# Nanobody design against a Bacillales NADPH-dependent FMN reductase

Target sequence: MRLLGLSGSLTPRSKTYIAVEQALTFAKAYDASVATDLISLRDYKLSFCDGRDPKLYEGDTKQVIQKIENADALIVGTPVYRGSYTGALKNVFDLIPNGALEGKVVGLIATGGTYHHFLAIEHQLKPLFGFFRAHVVPGTVYAHNDHYSDKRLVDPDVIERLRRLGEDVVRLQYAIGGGLAGAEAPPIPRKALKR

Starting nanobody, numbered sequentially along the chain: QVQLVESGGGLVQAGGSLRLSCAASGFTVSSYQMAWYRQAPGKEREWVAAINYKDGTKRYADSVKGRFTISRDNAKNTVYLQMNSLKPEDTAVYYCNVIGLDSSLRIIDYWGQGTQVTVSA

Computed backbone of the complex, before any changes:
């Protein structure tokens, strides 16, 4: 299976990137057949979504959309900015086709400097993936600044939660095998939904 | 100190068979996930096969499914890759890999030196 990490931070060597990378490594340690890849949004020059057909985007935007479409599962991380996920990350979800995550498994990671924001960020992220008809693994991992030393995760509880997240994303993906897409959408012609 | 030593590579004609061996030291093969990877010239290293340490579940890349078989011998602390119906596109350096977590949740990720497999048309 193909497991895509997505780091929503634009800062260099971000804590978010480190946490997502660690979860991907744990997923591969659990099952070597998992092919991992990691998108750091810092490394891509994405278009802002302007409502065009997703197939019409070019360059880095096209590459990111294709990587997301080709993934079987994702681990998505974001720093907490003003109590929410980043604008850069939101733009990625505005760019991808509505069906891009349908039936896929998603693990969630948030990073920040305030312990009290965990539930708020999870509450904002879950409805987004609900729109995409994705399966979010229980137990979003929150990593605080104090959990890092010298650009490494060092807190044993956060490390264990990232291990469980990485493993459970793989386990859930194999358990459902793409066969749980939920109720079919109403039979409304796509042309009638333009505009 | 962890070591992985591959052997059994060589030159074979298309349609032939080879058995690769990976002798492990410094850990017990039944305690960690063991895998085979390969790297053709000018290509990225790709996963070929794995055996899960907990339940012995075997997984294969689509390109080798039905032709290759991974196995382990716990008494010899050795993992094997039986390669049948070989094709020229199977030509690569084959690597054994151990991956897992130690008791402190640190990643164990070690590679052998590789063994060359060449399949002539």
């Amino acid at each position: 299976m193909r497991l895509l990490g997505l780091s929503g931070s634009l800062t260099p060597r971000s804590k978010t990137y480190i946490a997502v990378e660690q979860a991907l490594t744990f997923a591969k340690a659990y099952d070597a057949s998992v092919a991992t890849d990691l998108i750091s949004l810092r490394d891509y020059k994405l278009s802002f979504c302007d409502g065009r057909d997703p197939k019409l985007y070019e360059g880095d935007t096209k590459q990111v959309i294709q990587k997301i479409e080709n993934a079987d599962a994702l681990i998505v991380g974001t720093p907490v900015y003003r109590g929410s996920y980043t604008g850069a990350l939101k733009n990625v979800f505005d760019l991808i086709p509505n069906g891009a995550l349908e039936g896929k498994v998603v693990g969630l990671i948030a990073t920040g400097g305030t312990y009290h924001h965990f539930l708020a960020i999870e509450h904002q992220l879950k409805p987004l993936f609900g729109f995409f008809r994705a399966h979010v693994v229980p137990g979003t991992v929150y990593a605080h600044n104090d959990h890092y030393s010298d650009k490494r995760l060092v807190d044993p509880d956060v490390i264990e939660r990232l291990r469980r997240l990485g493993e459970d994303v793989v386990r859930l993906q194999y358990a459902i095998g793409g066969g749980l897409a939920g109720a079919e959408a109403p039979p409304i012609p796509r042309k009638a939904l333009k505009r | 100190q962890v070591q992985l030593v591959e052997s059994g590579g060589g030159l074979v004609q298309a349609g032939g068979s080879l058995r690769l061996s990976c002798a492990a030291s410094g850990f017990t093969v039944s305690s960690y996930q063991m895998a085979w990877y390969r790297q053709a010239p000018g290509k990225e290293r790709e996963w070929v096969a794995a055996i899960n340490y907990k339940d012995g579940t075997k997984r294969y890349a689509d390109s080798v499914k039905g032709r290759f078989t991974i196995s382990r011998d716990n008494a010899k602390n050795t993992v094997y890759l039986q390669m049948n119906s070989l094709k020229p596109e199977d030509t690569a350096v084959y690597y054994c890999n151990v991956i897992g977590l130690d008791s402190s949740l640190r990643i164990i990720d070690y590679w052998g030196q590789g063994t060359q497999v060449t399949v002539s048309a």

All structures and binding effects described here were computed, and none was measured.

## The target's Asp31 loop and the edge of CDR3

A CDR2 change in the binder, Arg59→Met, was predicted to weaken binding. Arg59 had formed a salt bridge with the target's Asp31 and rested against its Tyr174. Methionine is long and flexible but uncharged, so the missing ion pair probably mattered. The design could not be placed reliably on the target, and the starting sequence remained the working design.

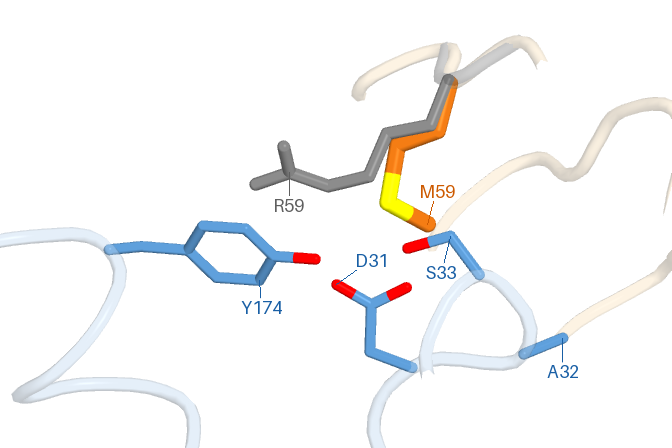
Arg59→Met, overlaid on the earlier pose near the target's Asp31 and Tyr174, with the old side chain gray, the new one orange and target residues blue. Dashes in these pictures mark polar contacts in a single prediction; the discussion ignores those that don't recur across predictions.

With Arg106→Tyr in CDR3, the modelled interaction was strongly disfavoured. Arg106 had made no consistent contact with the target, yet the tyrosine design had no dependable binding pose and was dropped. The contacts did not explain this.

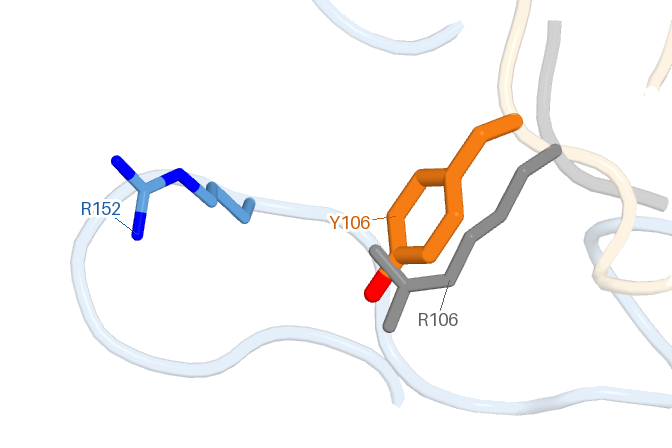
Arg106→Tyr near the target's Arg152.

When Ala35→Phe was made in CDR1, predicted binding went down sharply. The small alanine had only grazed the target's Ala32. A phenyl ring needs much more room and may have crowded either that loop or the neighbouring binder side chains. No convincing pose emerged, and alanine stayed.

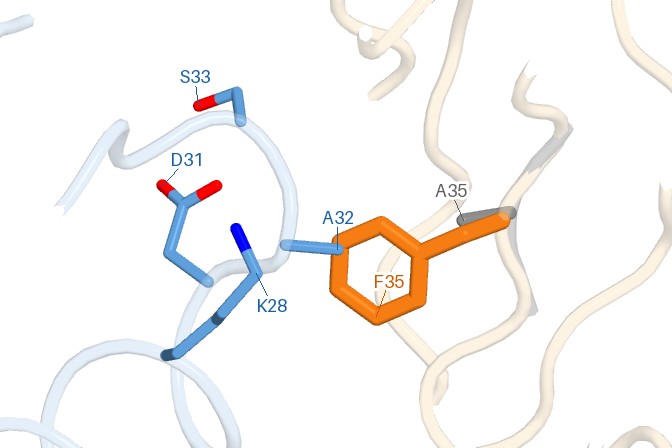
Ala35→Phe, overlaid on the earlier pose near the target's Lys28, Asp31 and Ala32.

Against the working design, Arg59→Leu was predicted to be far weaker. Like methionine, leucine offered a hydrophobic surface but no charge to pair with the target's Asp31, and its branched side chain has less reach. Its pose was uncertain, and the change was discarded.

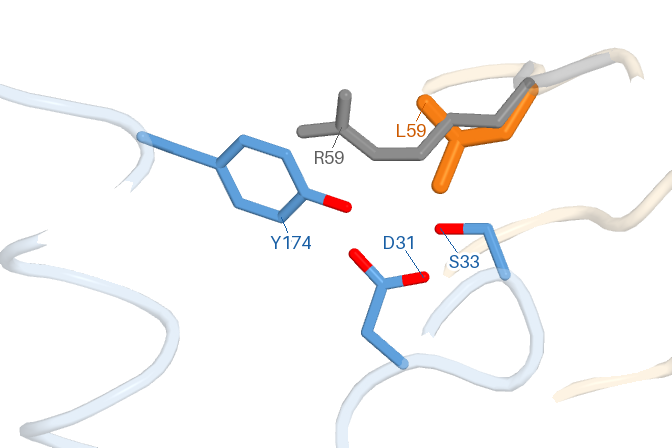
Arg59→Leu, overlaid on the earlier pose near the target's Asp31 and Tyr174.

Arg59→Gly in the binder also greatly weakened predicted binding and was not kept. Glycine left nothing to bridge to the target's Asp31 or lie against its Tyr174, and the pose was again unresolved. Uncharged replacements of quite different sizes had all lost ground, which pointed to the charge as the important feature.

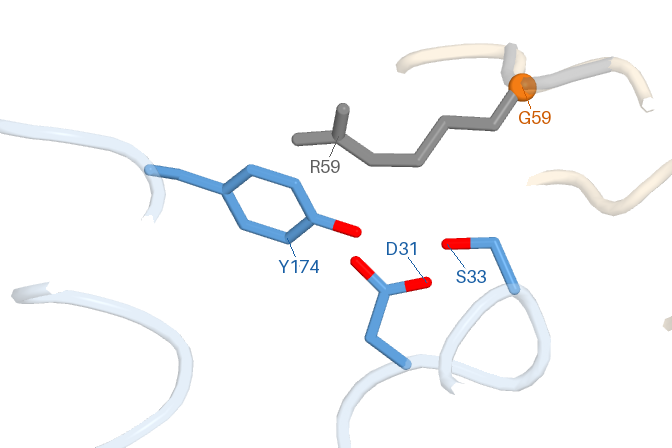
Arg59→Gly, overlaid on the earlier pose near the target's Asp31 and Tyr174.

## The helical face and its adjoining loop

Under the CDR3 change Leu101→Arg, the computed interaction was heavily disfavoured. Leu101 had packed against the target's Phe26 and Arg163. Arginine would bring a positive charge up to both a hydrophobic ring and another arginine, a likely mismatch. The design had no trustworthy pose, so leucine was retained.

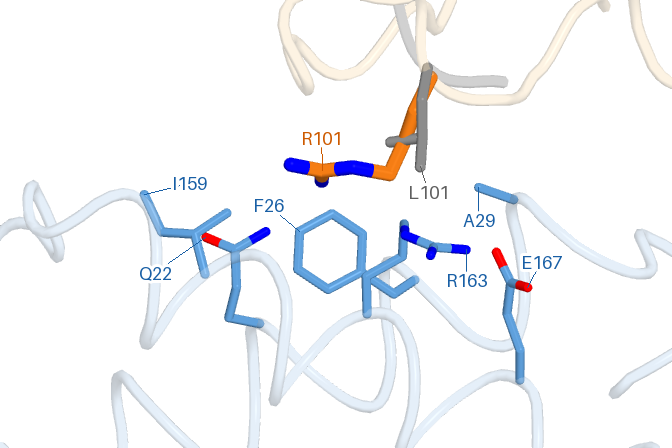
Leu101→Arg, overlaid on the earlier pose near the target's Phe26, Arg163 and Glu167.

With Gln33→Leu/Ile99→Val, predicted binding fell steeply. In CDR1, the binder's Gln33 had hydrogen-bonded to the backbone of the target's Ala29, Tyr30 and Ala32, which a leucine side chain cannot do. In CDR3, Ile99 had lain against the target's Lys28 and Ala29, and valine is one carbon smaller. Either loss could have left the pose as uncertain as it was, and neither change was carried forward.

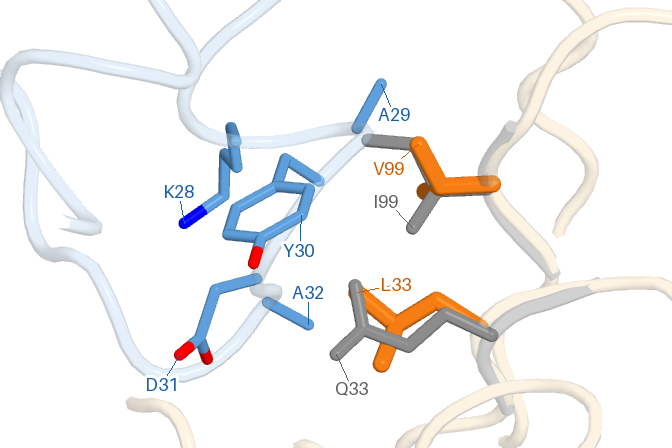
Gln33→Leu/Ile99→Val, overlaid on the earlier pose near the target's Lys28 to Ala32.

Compared with the working design, Arg59→Lys was predicted to be stronger. Lysine preserved the salt bridge to the target's Asp31, and in this model it hydrogen-bonded to Tyr174, where arginine had only packed. Together with the uncharged replacements, this suggested that the site needed a positive charge and that lysine's compact tip fitted it better. Lys59 entered the working design.

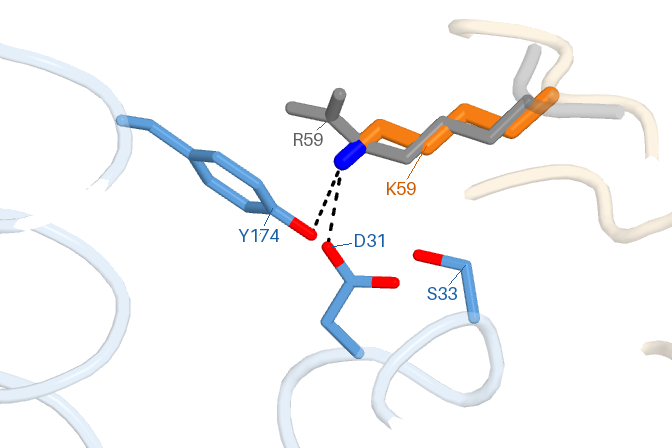
Arg59→Lys near the target's Asp31, Ser33 and Tyr174.

## The CDR3 flank and CDR2

In the binder's CDR3, Ile107→Ala was predicted to weaken binding greatly. Ile107 had covered Thr25 and Phe26 on a target helix, and trimming it to a methyl group presumably gave up much of that hydrophobic contact. No reliable pose was found, and isoleucine stayed.

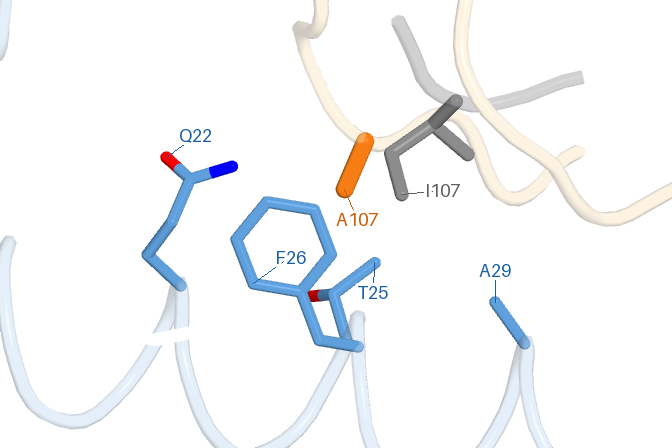
Ile107→Ala near the target's Thr25 and Phe26.

Under Leu105→Asn, the modelled interaction was disfavoured. The binder's Leu105 had packed against the target's Glu160, and asparagine made a hydrogen bond to that residue instead. Elsewhere, a hydrogen bond from the binder's framework Tyr37 to the target's Lys28 disappeared. The new polar contact apparently did not make up for these losses, perhaps because water satisfies an exposed glutamate just as well. The change was set aside.

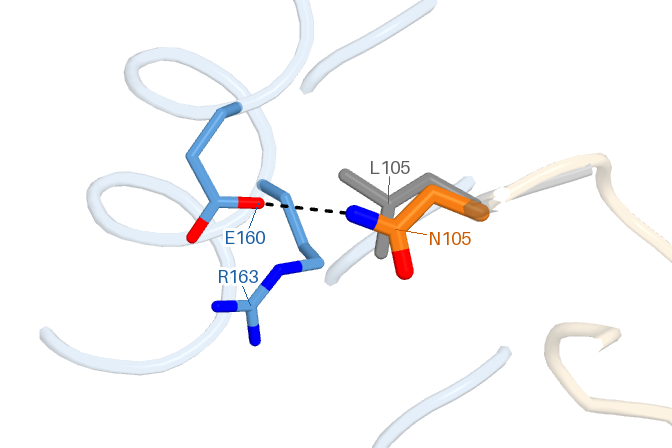
Leu105→Asn near the target's Glu160 and Arg163.

When Ala50→Ser/Ile108→Tyr was introduced, predicted binding went up. Position 50 in CDR2 only brushed the target's Ala32, whether as alanine or serine, and position 108 in CDR3 had no lasting target contact with either side chain. The contacts therefore gave no explanation, and the gain could not be assigned to one change. Both joined Lys59 in the working design.

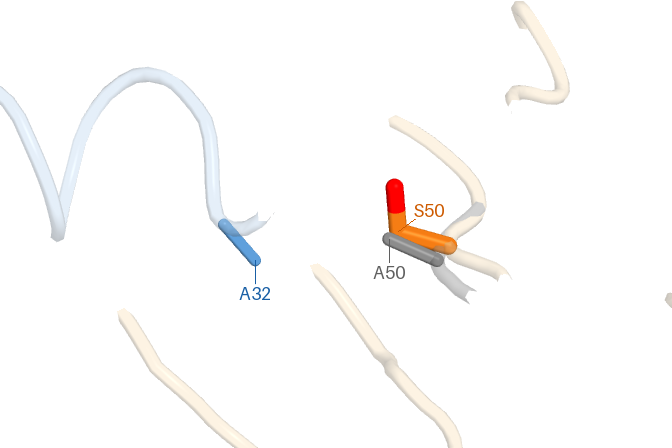
Ala50→Ser near the target's Ala32.

## The surface around the target's Phe26 and Ala29

Set against the working design, Leu101→Tyr was computed to be stronger. Leucine had been packing against the target's Phe26, Ala29 and Arg163. Tyrosine kept all of that and added hydrogen bonds to Arg163 and Glu167. Its ring seemed to suit the hydrophobic part of the pocket while its hydroxyl served the charged rim, without the like-charge problem that arginine had posed. Tyr101 was carried forward.

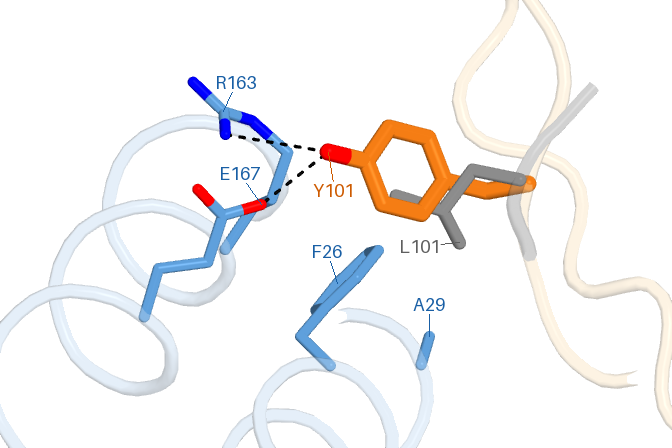
Leu101→Tyr near the target's Phe26, Ala29, Arg163 and Glu167.

The paired change Gln33→Arg/Ile99→Tyr in the binder was predicted to weaken binding severely. In the working design, Gln33 hydrogen-bonded to the backbone of the target's Lys28, Ala29 and Ala32, while Ile99 packed against Lys28 and Ala29. Both replacements were larger and may not have fitted so close to the target's main chain. No credible pose resulted, and both were dropped. As with the earlier pair at these positions, their separate effects remained unknown.

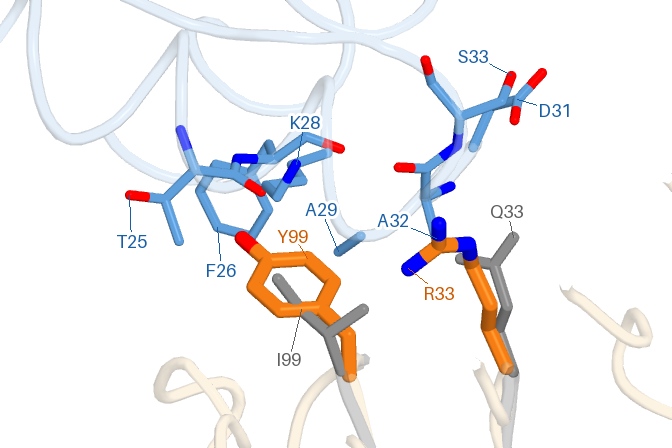
Gln33→Arg/Ile99→Tyr, overlaid on the earlier pose near the target's Lys28, Ala29, Asp31 and Ala32.

Under Ile107→Ala, now made in the updated working design, the predicted interaction was disfavoured, though less severely than before. Alanine still touched the target's Thr25 and Phe26, and a backbone hydrogen bond formed with its Gln22. However, the binder's Tyr37 and Tyr101 lost their hydrogen bonds to the target's Lys28 and Arg163, respectively, and Lys59 no longer packed against Asp31. The binder's Arg106 also came close to the target's like-charged Arg152. These scattered effects suggested that isoleucine's bulk helped seat the whole nanobody, and it was retained.

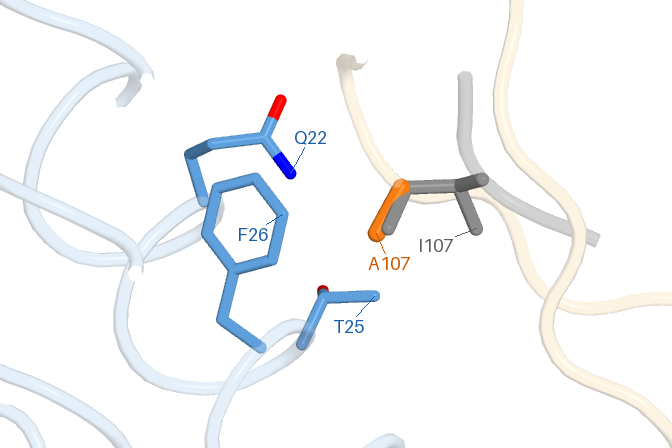
Ile107→Ala near the target's Gln22, Thr25 and Phe26.

With Ser104→Tyr in CDR3, predicted binding stayed about where it was. Neither serine nor tyrosine engaged the target consistently, so the added ring seemed to have nothing to act on. The working design kept serine.

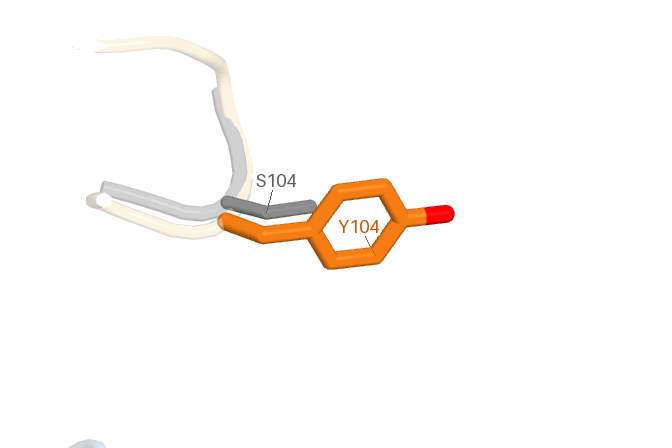
Ser104→Tyr, with no target residue close enough to be drawn.

Relative to the working design, Tyr101→Ile/Ser104→Tyr was predicted to be weaker. Isoleucine still packed against the target's Phe26, Ala29 and Arg163 but lost the hydrogen bonds to Arg163 and Glu167. Tyr104 again made no steady contact. Because Ser104→Tyr alone had been roughly neutral, the decline most likely came from position 101, supporting a role for its hydroxyl. Neither change was kept.

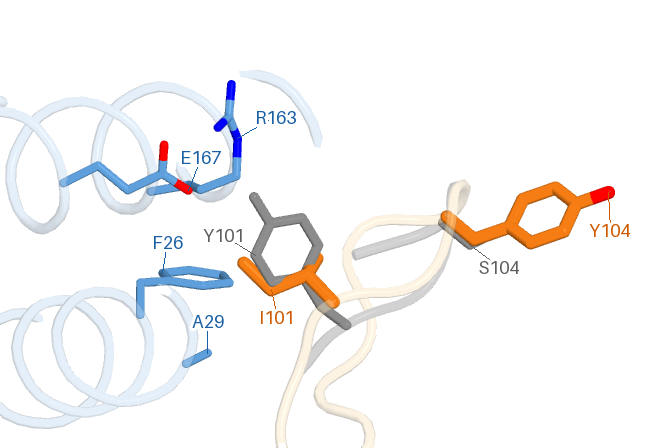
Tyr101→Ile/Ser104→Tyr, with the target's Phe26, Ala29, Arg163 and Glu167.

## The assembled interface

The best design overall carried Ala50→Ser/Arg59→Lys/Leu101→Tyr/Ile108→Tyr. Its predicted binding was far better than that of the starting nanobody, and its interface was modelled with confidence.

Final sequence: QVQLVESGGGLVQAGGSLRLSCAASGFTVSSYQMAWYRQAPGKEREWVASINYKDGTKKYADSVKGRFTISRDNAKNTVYLQMNSLKPEDTAVYYCNVIGYDSSLRIYDYWGQGTQVTVSA

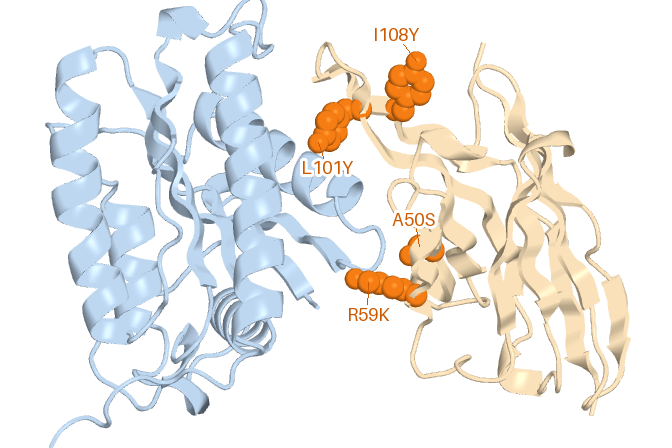
The whole final complex, with the target pale blue, the binder pale orange and side chains that differ from the start shown as orange spheres.

At the target's Asp31 loop, the predictions favoured a positive side chain at binder position 59, with lysine ahead of arginine. Its salt bridge to Asp31 persisted in the final model, although the hydrogen bond to Tyr174 did not. The binder's Gln33 and Tyr37 supplied hydrogen bonds to the target's backbone in this region, Tyr37 also bonded to Lys28, and Trp47 lay against Ala32 and Ser33. The two framework residues were never varied, and Gln33 was changed only together with Ile99.

On the target's helices, the predictions favoured hydrophobic CDR3 side chains: Ile99 against Lys28 and Ala29, Leu105 against Ile159 and Glu160, and Ile107 against Thr25 and Phe26. Binder position 101 did best with tyrosine, which combined packing on the target's Phe26 with hydrogen bonds to Arg163 and Glu167. Ser50 and Tyr108 were favoured as a pair, for reasons the contacts did not reveal.

The predictions argued against an uncharged residue at binder position 59, a bulky ring at 35, arginine at 101, asparagine at 105, alanine at 107 and both paired replacements of Gln33 and Ile99. They also strongly disfavoured tyrosine in place of Arg106, a reminder that a residue without steady target contacts was not necessarily free to change.